# Fitting a minibinder to an NlpC/P60 domain

The target is an NlpC/P60 domain-containing protein from Moraxellaceae, and the sequence used here may be a single domain of it. Its site combines a short helical stretch with neighboring strands and loops, where arginine and lysine side chains lie beside nonpolar ones.

Target sequence: MWDAIKYDADKYCCEHFLIDAYKHYTGIDISNKLLTSGFFSASNLRQFVPVIEPSQHTIVLFRDKGKAHVGLWIDGRVLHLEPQGVVWQPLDYIKRDFDRVVFYELSE

The starting design is a helical minibinder of 88 residues: METLKELFEIVKRELRKALKAVASKDLPEEVKEKKFKEIIVLAIWTEEELFDIVDAYEDGDISDEEAREKVREAMKEYRNELEKVINQ

Modelled complex:
């Protein structure tokens, strides 16, 4: 499904893929909520609600000192873009590389 | 400037105090559960803001004094919002 997607550090990385994947699965374009500076800055994240448990289409934010990464919760795993391509991986595999994981959903 | 770990410990200390305050009230369990969730959300949002402040300081984008002021403001807002949830 996502085989043609290519990582490009300057043009297309995990946050751009999240926006595209979110629109594909939900029909909702969240780019206008994230296009301000700092894509996943605290101010942008206030437009979403943190949740304790992930569900279908939950946004998963990974943070560590000086870095952030995002993915989309699909069928019990995280769909996300890495430099080697789109992967669909268990949360426990990904979270080893980060200090903090938070689940976000659109506020209604 | 405090480290992010030290700041998170302060946020969690205030969170625990707020949870205990709600738990000790004579309120229906359903009302307490709603307040617990609200308090946890406030802590998560505050931790995200603190993460941004510390990153900006460590990157050299803001001075130590600017960072300390931003932390003070974030923590003040957090405590104010906690008090609103506890006492509403």
């Amino acid at each position: 499904m996502w085989d043609a997607i290519k990582y490009d550090a300057d043009k297309y990385c995990c946050e751009h893929f999240l926006i595209d994947a979110y629109k594909h699965y939900t029909g909702i374009d969240i780019s206008n909520k994230l296009l301000t500076s700092g894509f996943f800055s605290a101010s942008n994240l206030r437009q979403f609600v943190p949740v304790i448990e992930p569900s279908q289409h939950t946004i998963v934010l990974f943070r560590d000192k000086g870095k952030a990464h995002v993915g989309l919760w699909i069928d019990g795993r995280v769909l996300h873009l890495e430099p080697q391509g789109v992967v669909w991986q268990p949360l426990d595999y990904i979270k080893r590389d980060f200090d903090r994981v938070v689940f976000y959903e659109l506020s209604e | 400037m405090e480290t992010l770990k030290e700041l998170f410990e302060i946020v969690k200390r205030e969170l625990r105090k707020a949870l205990k305050a709600v738990a000790s009230k004579d309120l229906p369990e359903e009302v307490k559960e709603k307040k617990f969730k609200e308090i946890i959300v406030l802590a998560i949002w505050t931790e995200e803001e603190l993460f941004d402040i510390v990153d900006a300081y460590e990157d050299g984008d803001i001075s130590d004094e600017e960072a300390r002021e931003k932390v003070r403001e974030a923590m003040k807002e957090y405590r104010n919002e906690l008090e609103k949830v506890i006492n509403q």

The binder's second helix lies across the site, running from the target's Pro50, past Arg100 and Arg63, toward Lys65. Each mutant below carries one replacement and is compared with the working design, meaning the best design so far. The structures are predictions, and every statement about binding is inferred from them without any measurement.

## The middle of helix 2

Here F51R is examined, and predicted binding to the target is diminished by it. The binder's Phe51 rests against the target's Arg63, Asp64, Lys65 and Arg100. With arginine in its place, the binder can no longer be positioned reliably, so there are no new contacts to inspect. An aromatic ring can lie along the carbon stems of long basic side chains, and giving up that fit probably costs something, as may adding positive charge among them. Phe51 stays.

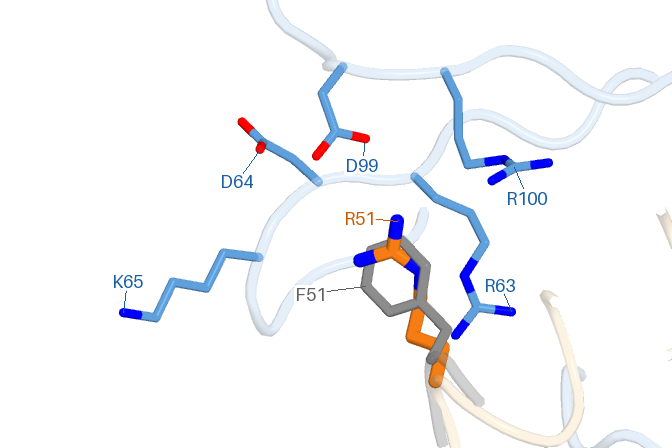
F51R, with the old side chain in gray, the new one in orange, and the target's Arg63, Asp64, Lys65, Asp99 and Arg100 in blue. Throughout, dashed lines are the polar contacts of just the one model drawn; the discussion ignores those that don't recur across predictions.

E48L appears to impair binding in the prediction. The binder's Glu48 touches the target's Leu45 and forms salt bridges with Arg63 and Arg100. Leucine could in principle keep the nonpolar contact, but it cannot pair with an arginine, and the mutant has no dependable bound arrangement. The lost carboxylate is a likely cause, and the replacement is dropped.

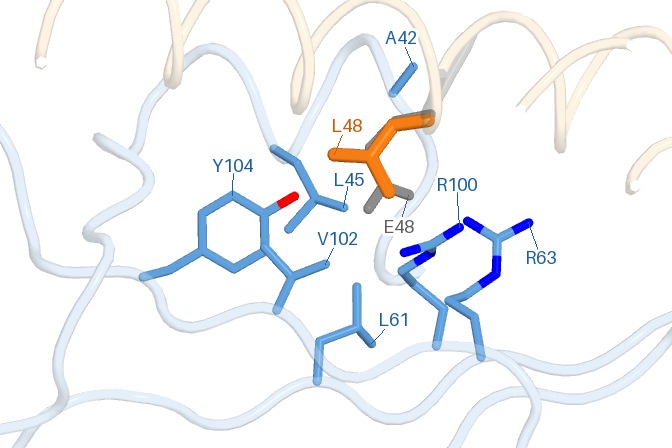
E48L among target residues including Leu45, Arg63, Arg100 and Tyr104.

## Around the target's Pro50

Consider I44Y, which tends to leave predicted binding alone. The binder's Ile44, on helix 2, sits against the target's Pro50 and has a backbone hydrogen bond to Arg100. Tyrosine keeps the proline contact without that bond, while the binder's Phe51 loses touch with the target's Lys65. An aromatic ring seems an adequate substitute for a branched hydrocarbon here, but with no clear gain, Ile44 remains.

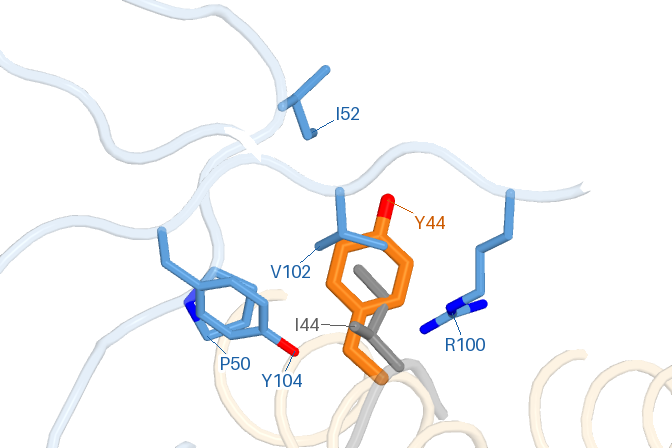
I44Y beside the target's Pro50, Ile52, Arg100, Val102 and Tyr104.

The bottom line on V41F is that modelled binding is essentially unaffected. One turn earlier on the same helix, Val41 also meets the target's Pro50, and the larger phenylalanine extends that contact to Val49. Elsewhere, the salt bridge from the binder's Glu49 to the target's Arg46 disappears. The gain and loss may offset each other, and the working design keeps valine.

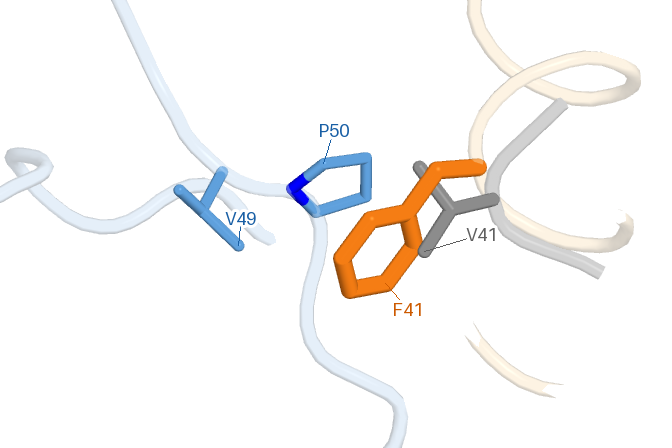
V41F next to the target's Val49 and Pro50.

## The binder's acidic side chains

Owing to E48D, the complex is predicted to strengthen. Aspartate is one methylene shorter than glutamate, yet from the middle of helix 2 it preserves the contact with the target's Leu45 and the salt bridges to Arg63 and Arg100. It also adds a hydrogen bond to the target's Tyr104. Nearby, the binder's Trp45 gains a hydrogen bond to the backbone of the target's Phe48, although the binder's Phe51 slips off the target's Lys65.

The shorter side chain plausibly places the same charge more favorably and lets the helix settle against the surface. This mutant becomes the working design.

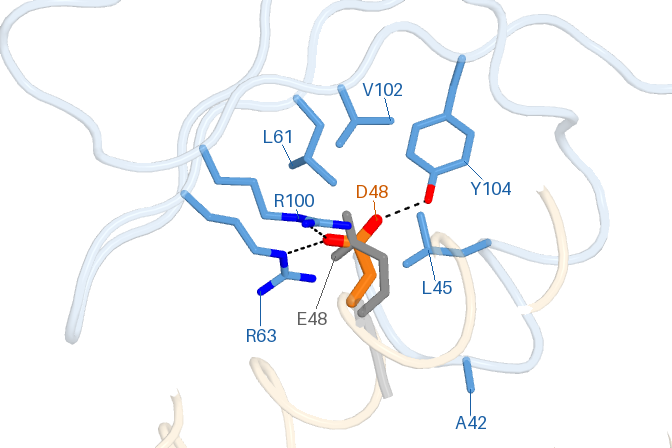
E48D with target residues including Ala42, Leu45, Arg63, Arg100 and Tyr104.

Next E58D is examined, and computed binding is much the same with it. Near the end of helix 2, Glu58 only grazes the target's Lys65 in the working design. Aspartate lies against that lysine and forms a salt bridge with it. An ion pair at the edge of an interface competes with water, which may be why this one brings no clear benefit. The replacement is not kept.

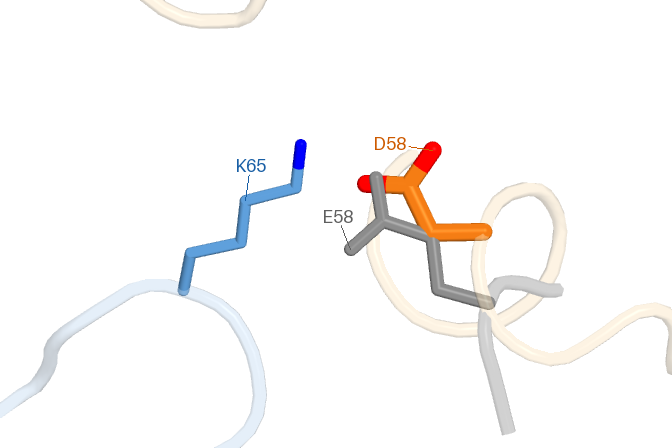
E58D alongside the target's Lys65.

E77D appears to have no real effect on predicted binding. Position 77 lies on the binder's third helix, where neither glutamate nor aspartate makes lasting contact with the target. The same shortening that matters at position 48 seems to have nothing to act on here, so Glu77 stays.

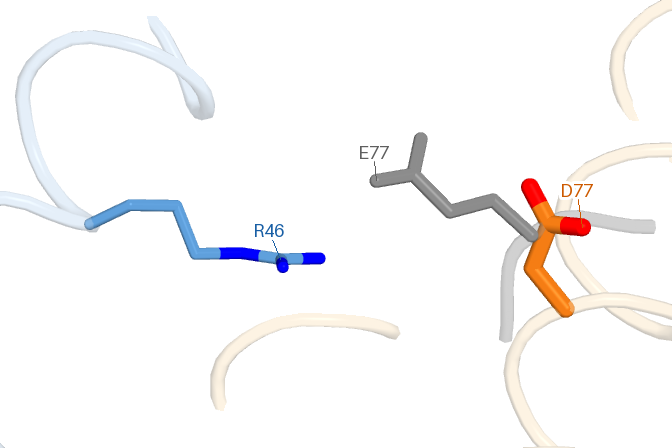
E77D, shown with the target's Arg46.

## The early turns of helix 2

Consider W45M, which worsens predicted binding sharply. The binder's Trp45 spreads over the target's Arg46, Pro50 and Tyr104 and hydrogen bonds to the backbone of Phe48. The methionine mutant yields no trustworthy placement on the target. Methionine is hydrophobic too, but it has neither the broad, rigid face of an indole nor its NH donor, and either feature could be what the site needs. Trp45 is retained.

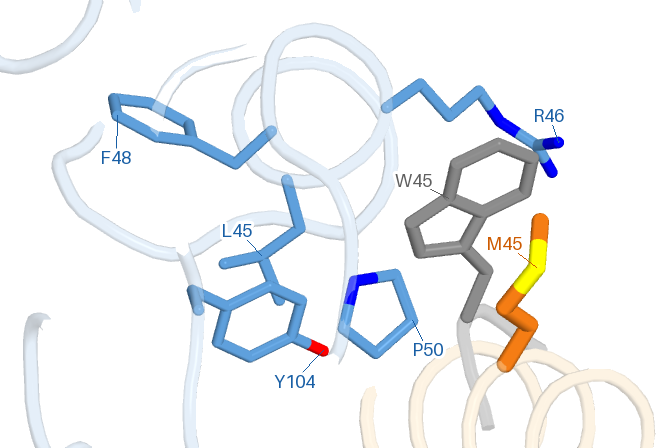
W45M near the target's Leu45, Arg46, Phe48, Pro50 and Tyr104.

The bottom line on I40Y is greatly improved binding in the prediction. The binder's Ile40 has no consistent contact with the target, whereas tyrosine reaches its Pro50, Val51 and Ile52. Other binder residues adjust as well: Ile44 now meets the target's Tyr104, Asp48 its Ala42, and Asp52 its Ser41. In exchange, the binder gives up the backbone hydrogen bond from Ile44 to the target's Arg100, the contact from Glu49 to its Ala42, and the hydrogen bond from Asp55 to its Gly66 backbone.

The likeliest explanation is that the longer aromatic side chain covers nonpolar surface beyond isoleucine's reach. The working design now carries I40Y/E48D.

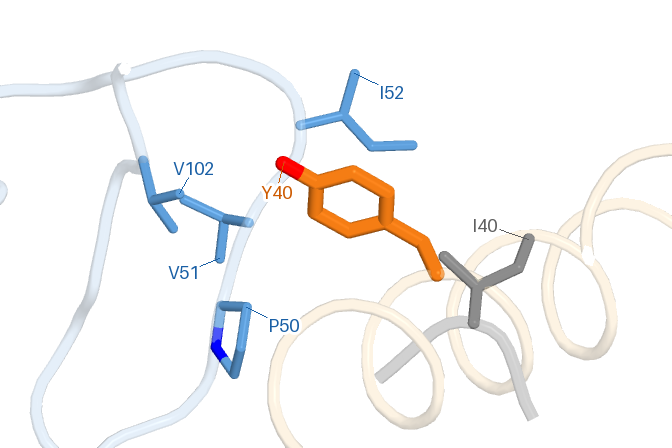
I40Y with the target's Pro50, Val51, Ile52 and Val102.

## Near the target's Ala42, and out on helix 3

Owing to D52E, the modelled complex weakens. Asp52, on the binder's helix 2, nestles against the target's Ser41 and Ala42 and hydrogen bonds to the Ala42 backbone. Glutamate keeps that bond and the Ser41 contact but no longer fits closely against Ala42.

Farther away, the binder's Tyr40 leaves the target's Pro50 and Val51. The binder's Ile44 trades contact with the target's Tyr104 for a backbone hydrogen bond to Arg100, while its Trp45 picks up Tyr104 and a hydrogen bond to the target's Leu45 backbone. The extra length may nudge the whole helix out of its preferred seat. Asp52 stays.

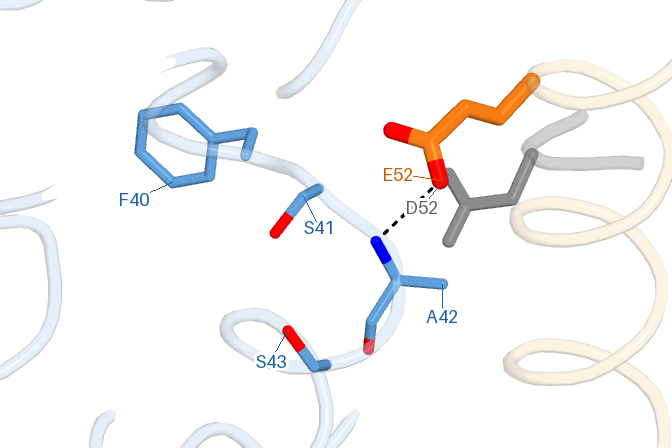
D52E beside the target's Phe40, Ser41, Ala42 and Ser43.

Here R68N is examined, and expected binding is about the same with it. The binder's Arg68 sits on helix 3, and neither it nor the asparagine engages the target in a sustained way. Removing a positive charge this far from the site seems to matter little, and the working design is unchanged.

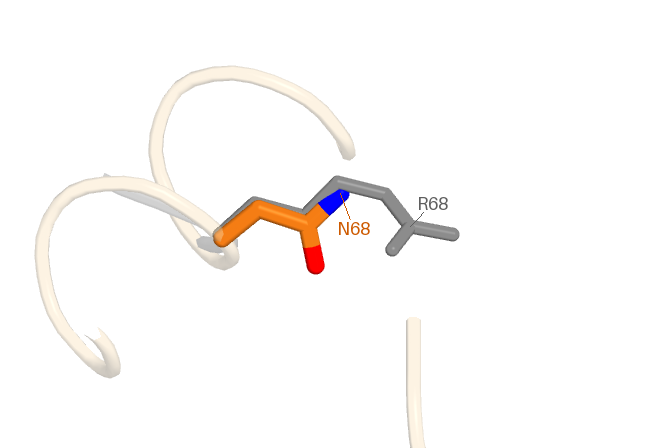
R68N on the binder, with no target residue near enough to be drawn.

## Facing the target's Arg100

F51E appears to impair predicted binding severely. In the working design, the binder's Phe51 lies against the target's Arg63, Asp64 and Arg100. Glutamate might look like a natural partner for the arginines, but no convincing bound arrangement emerges. Since arginine also fares poorly at this position, the site probably favors a broad, uncharged ring over either charge. Repulsion from the target's Asp64 could add to the penalty. Phe51 is kept.

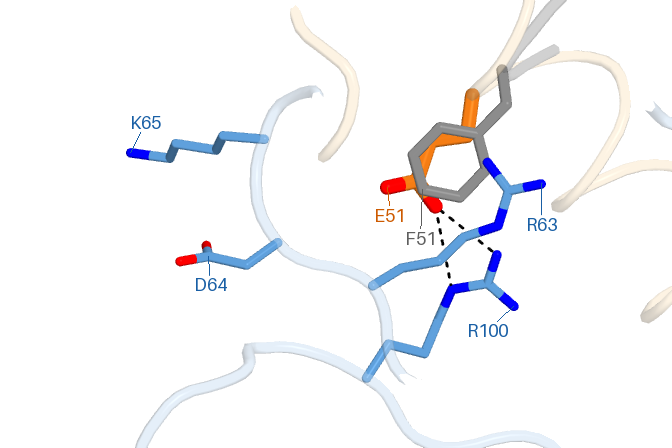
F51E among the target's Arg63, Asp64, Lys65 and Arg100.

Consider E47F, which makes modelled binding much worse. Glu47, on the binder's helix 2, forms a salt bridge with the target's Arg100. Phenylalanine still leans on that arginine but cannot balance its charge. A ring suits position 51, one turn along, yet here the ion pair is apparently worth far more, so Glu47 remains.

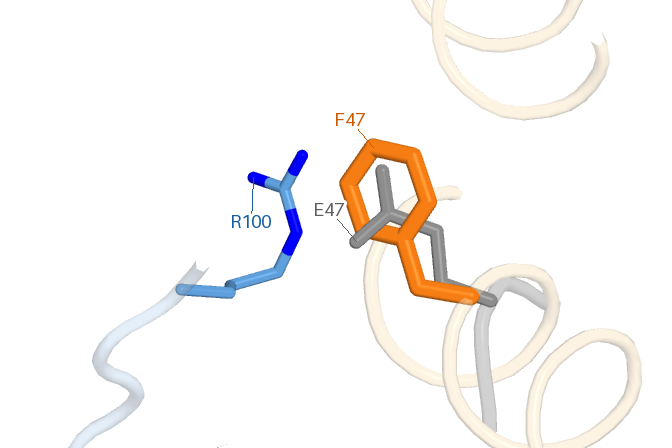
E47F next to the target's Arg100.

The bottom line on I44Q is far poorer predicted binding. The binder's Ile44 now fits against the target's Pro50, Val102 and Tyr104. Glutamine holds on to Pro50 and Val102, loses Tyr104, and adds hydrogen bonding to Arg100, including through the backbone. Tyrosine is tolerated here in the starting design, which suggests that the position needs substantial nonpolar surface and that hydrogen bonds do not repay the cost of putting an amide on this patch. Ile44 stays.

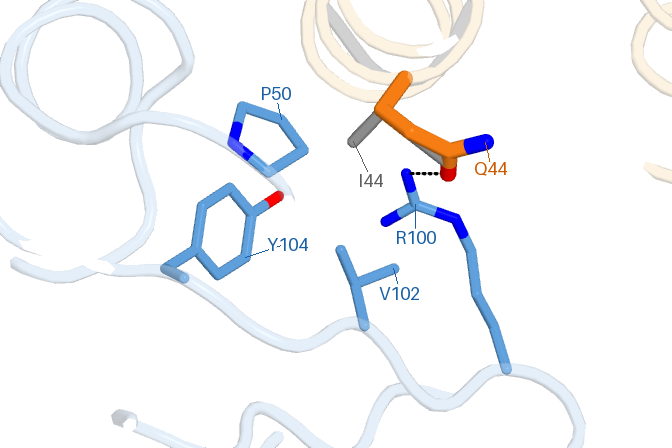
I44Q with the target's Pro50, Arg100, Val102 and Tyr104.

## Along the target's short helix

Owing to D48W, the complex is expected to weaken greatly. The binder's Asp48 touches the target's Ala42 and Leu45, pairs with Arg100 and hydrogen bonds to Tyr104. Tryptophan gives up those polar links, extends its contacts to the target's Leu61, Arg63 and Val102, and hydrogen bonds to the Phe40 backbone.

The binder also gains a salt bridge from Asp52 to the target's Arg63 and a hydrogen bond from Asp55 to its Gly66 backbone. However, the binder's Tyr40 loses the target's Pro50 and Val51, and its Ile44 loses Tyr104. The bulky ring probably disturbs the helix while removing a well-placed charge, and Asp48 is retained.

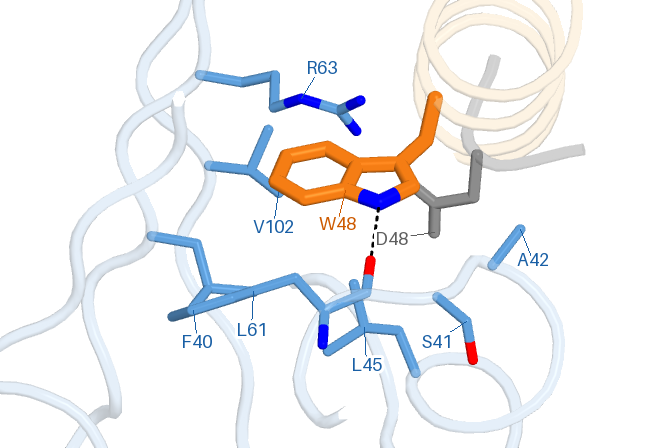
D48W among target residues including Phe40, Ala42, Leu45, Leu61, Arg63 and Val102.

Here D52Y is examined, and predicted binding is greatly diminished by it. The binder's Asp52 contacts the target's Ser41 and Ala42 and bonds to the Ala42 backbone, whereas tyrosine merely brushes Ser37 and Arg63. The binder's Tyr40 also comes away from the target's Pro50, Val51 and Ile52.

New links form from the binder's Trp45 to the target's Leu45 backbone, from Asp48 to its Arg63, and from Glu49 to its Ala42, but they evidently fall short. As with glutamate, a larger residue at position 52 seems to disrupt packing several turns away. The replacement is dropped.

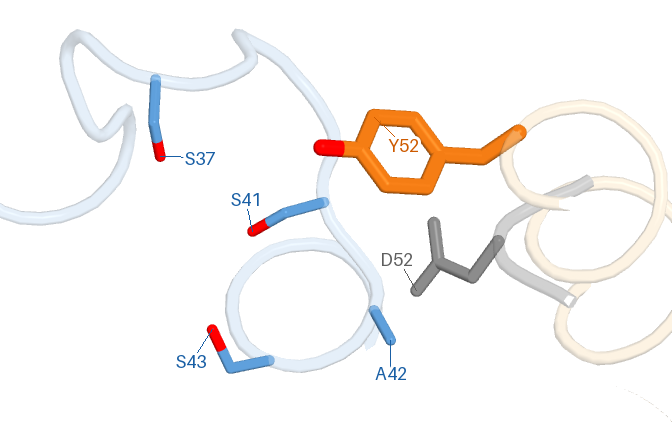
D52Y near the target's Ser37, Ser41, Ala42 and Ser43.

## The whole interface

The best design overall carries I40Y/E48D. It is predicted to bind far better than the starting design, and its interface is modelled with confidence.

Final sequence: METLKELFEIVKRELRKALKAVASKDLPEEVKEKKFKEIYVLAIWTEDELFDIVDAYEDGDISDEEAREKVREAMKEYRNELEKVINQ

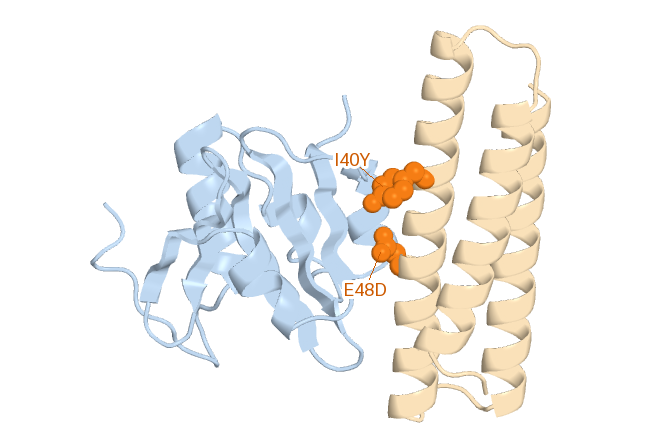
The final complex, with the target in pale blue, the binder in pale orange, and the side chains changed by I40Y/E48D as orange spheres.

The predictions favor a binder whose second helix covers the target's nonpolar patch with its early turns. That calls for tyrosine at position 40 to reach the target's Pro50, Val51 and Ile52, a largely nonpolar residue such as isoleucine at 44, and tryptophan at 45 to combine a broad face with a hydrogen bond to the target's backbone. Binder position 41 accepts valine or phenylalanine.

Farther along, they favor acids of the right length: glutamate at 47 for the target's Arg100, aspartate at 48 for its Arg100 and Tyr104, and aspartate at 52 for its Ala42 backbone. Among these acids, position 51 does best with phenylalanine. The replacements tried at binder positions 58, 68 and 77 make little predicted difference.

The changes to avoid, according to the predictions, are a charge at 51, a polar amide at 44, loss of the indole at 45, hydrophobic substitutes for the acids at 47 and 48, and extra bulk at 52.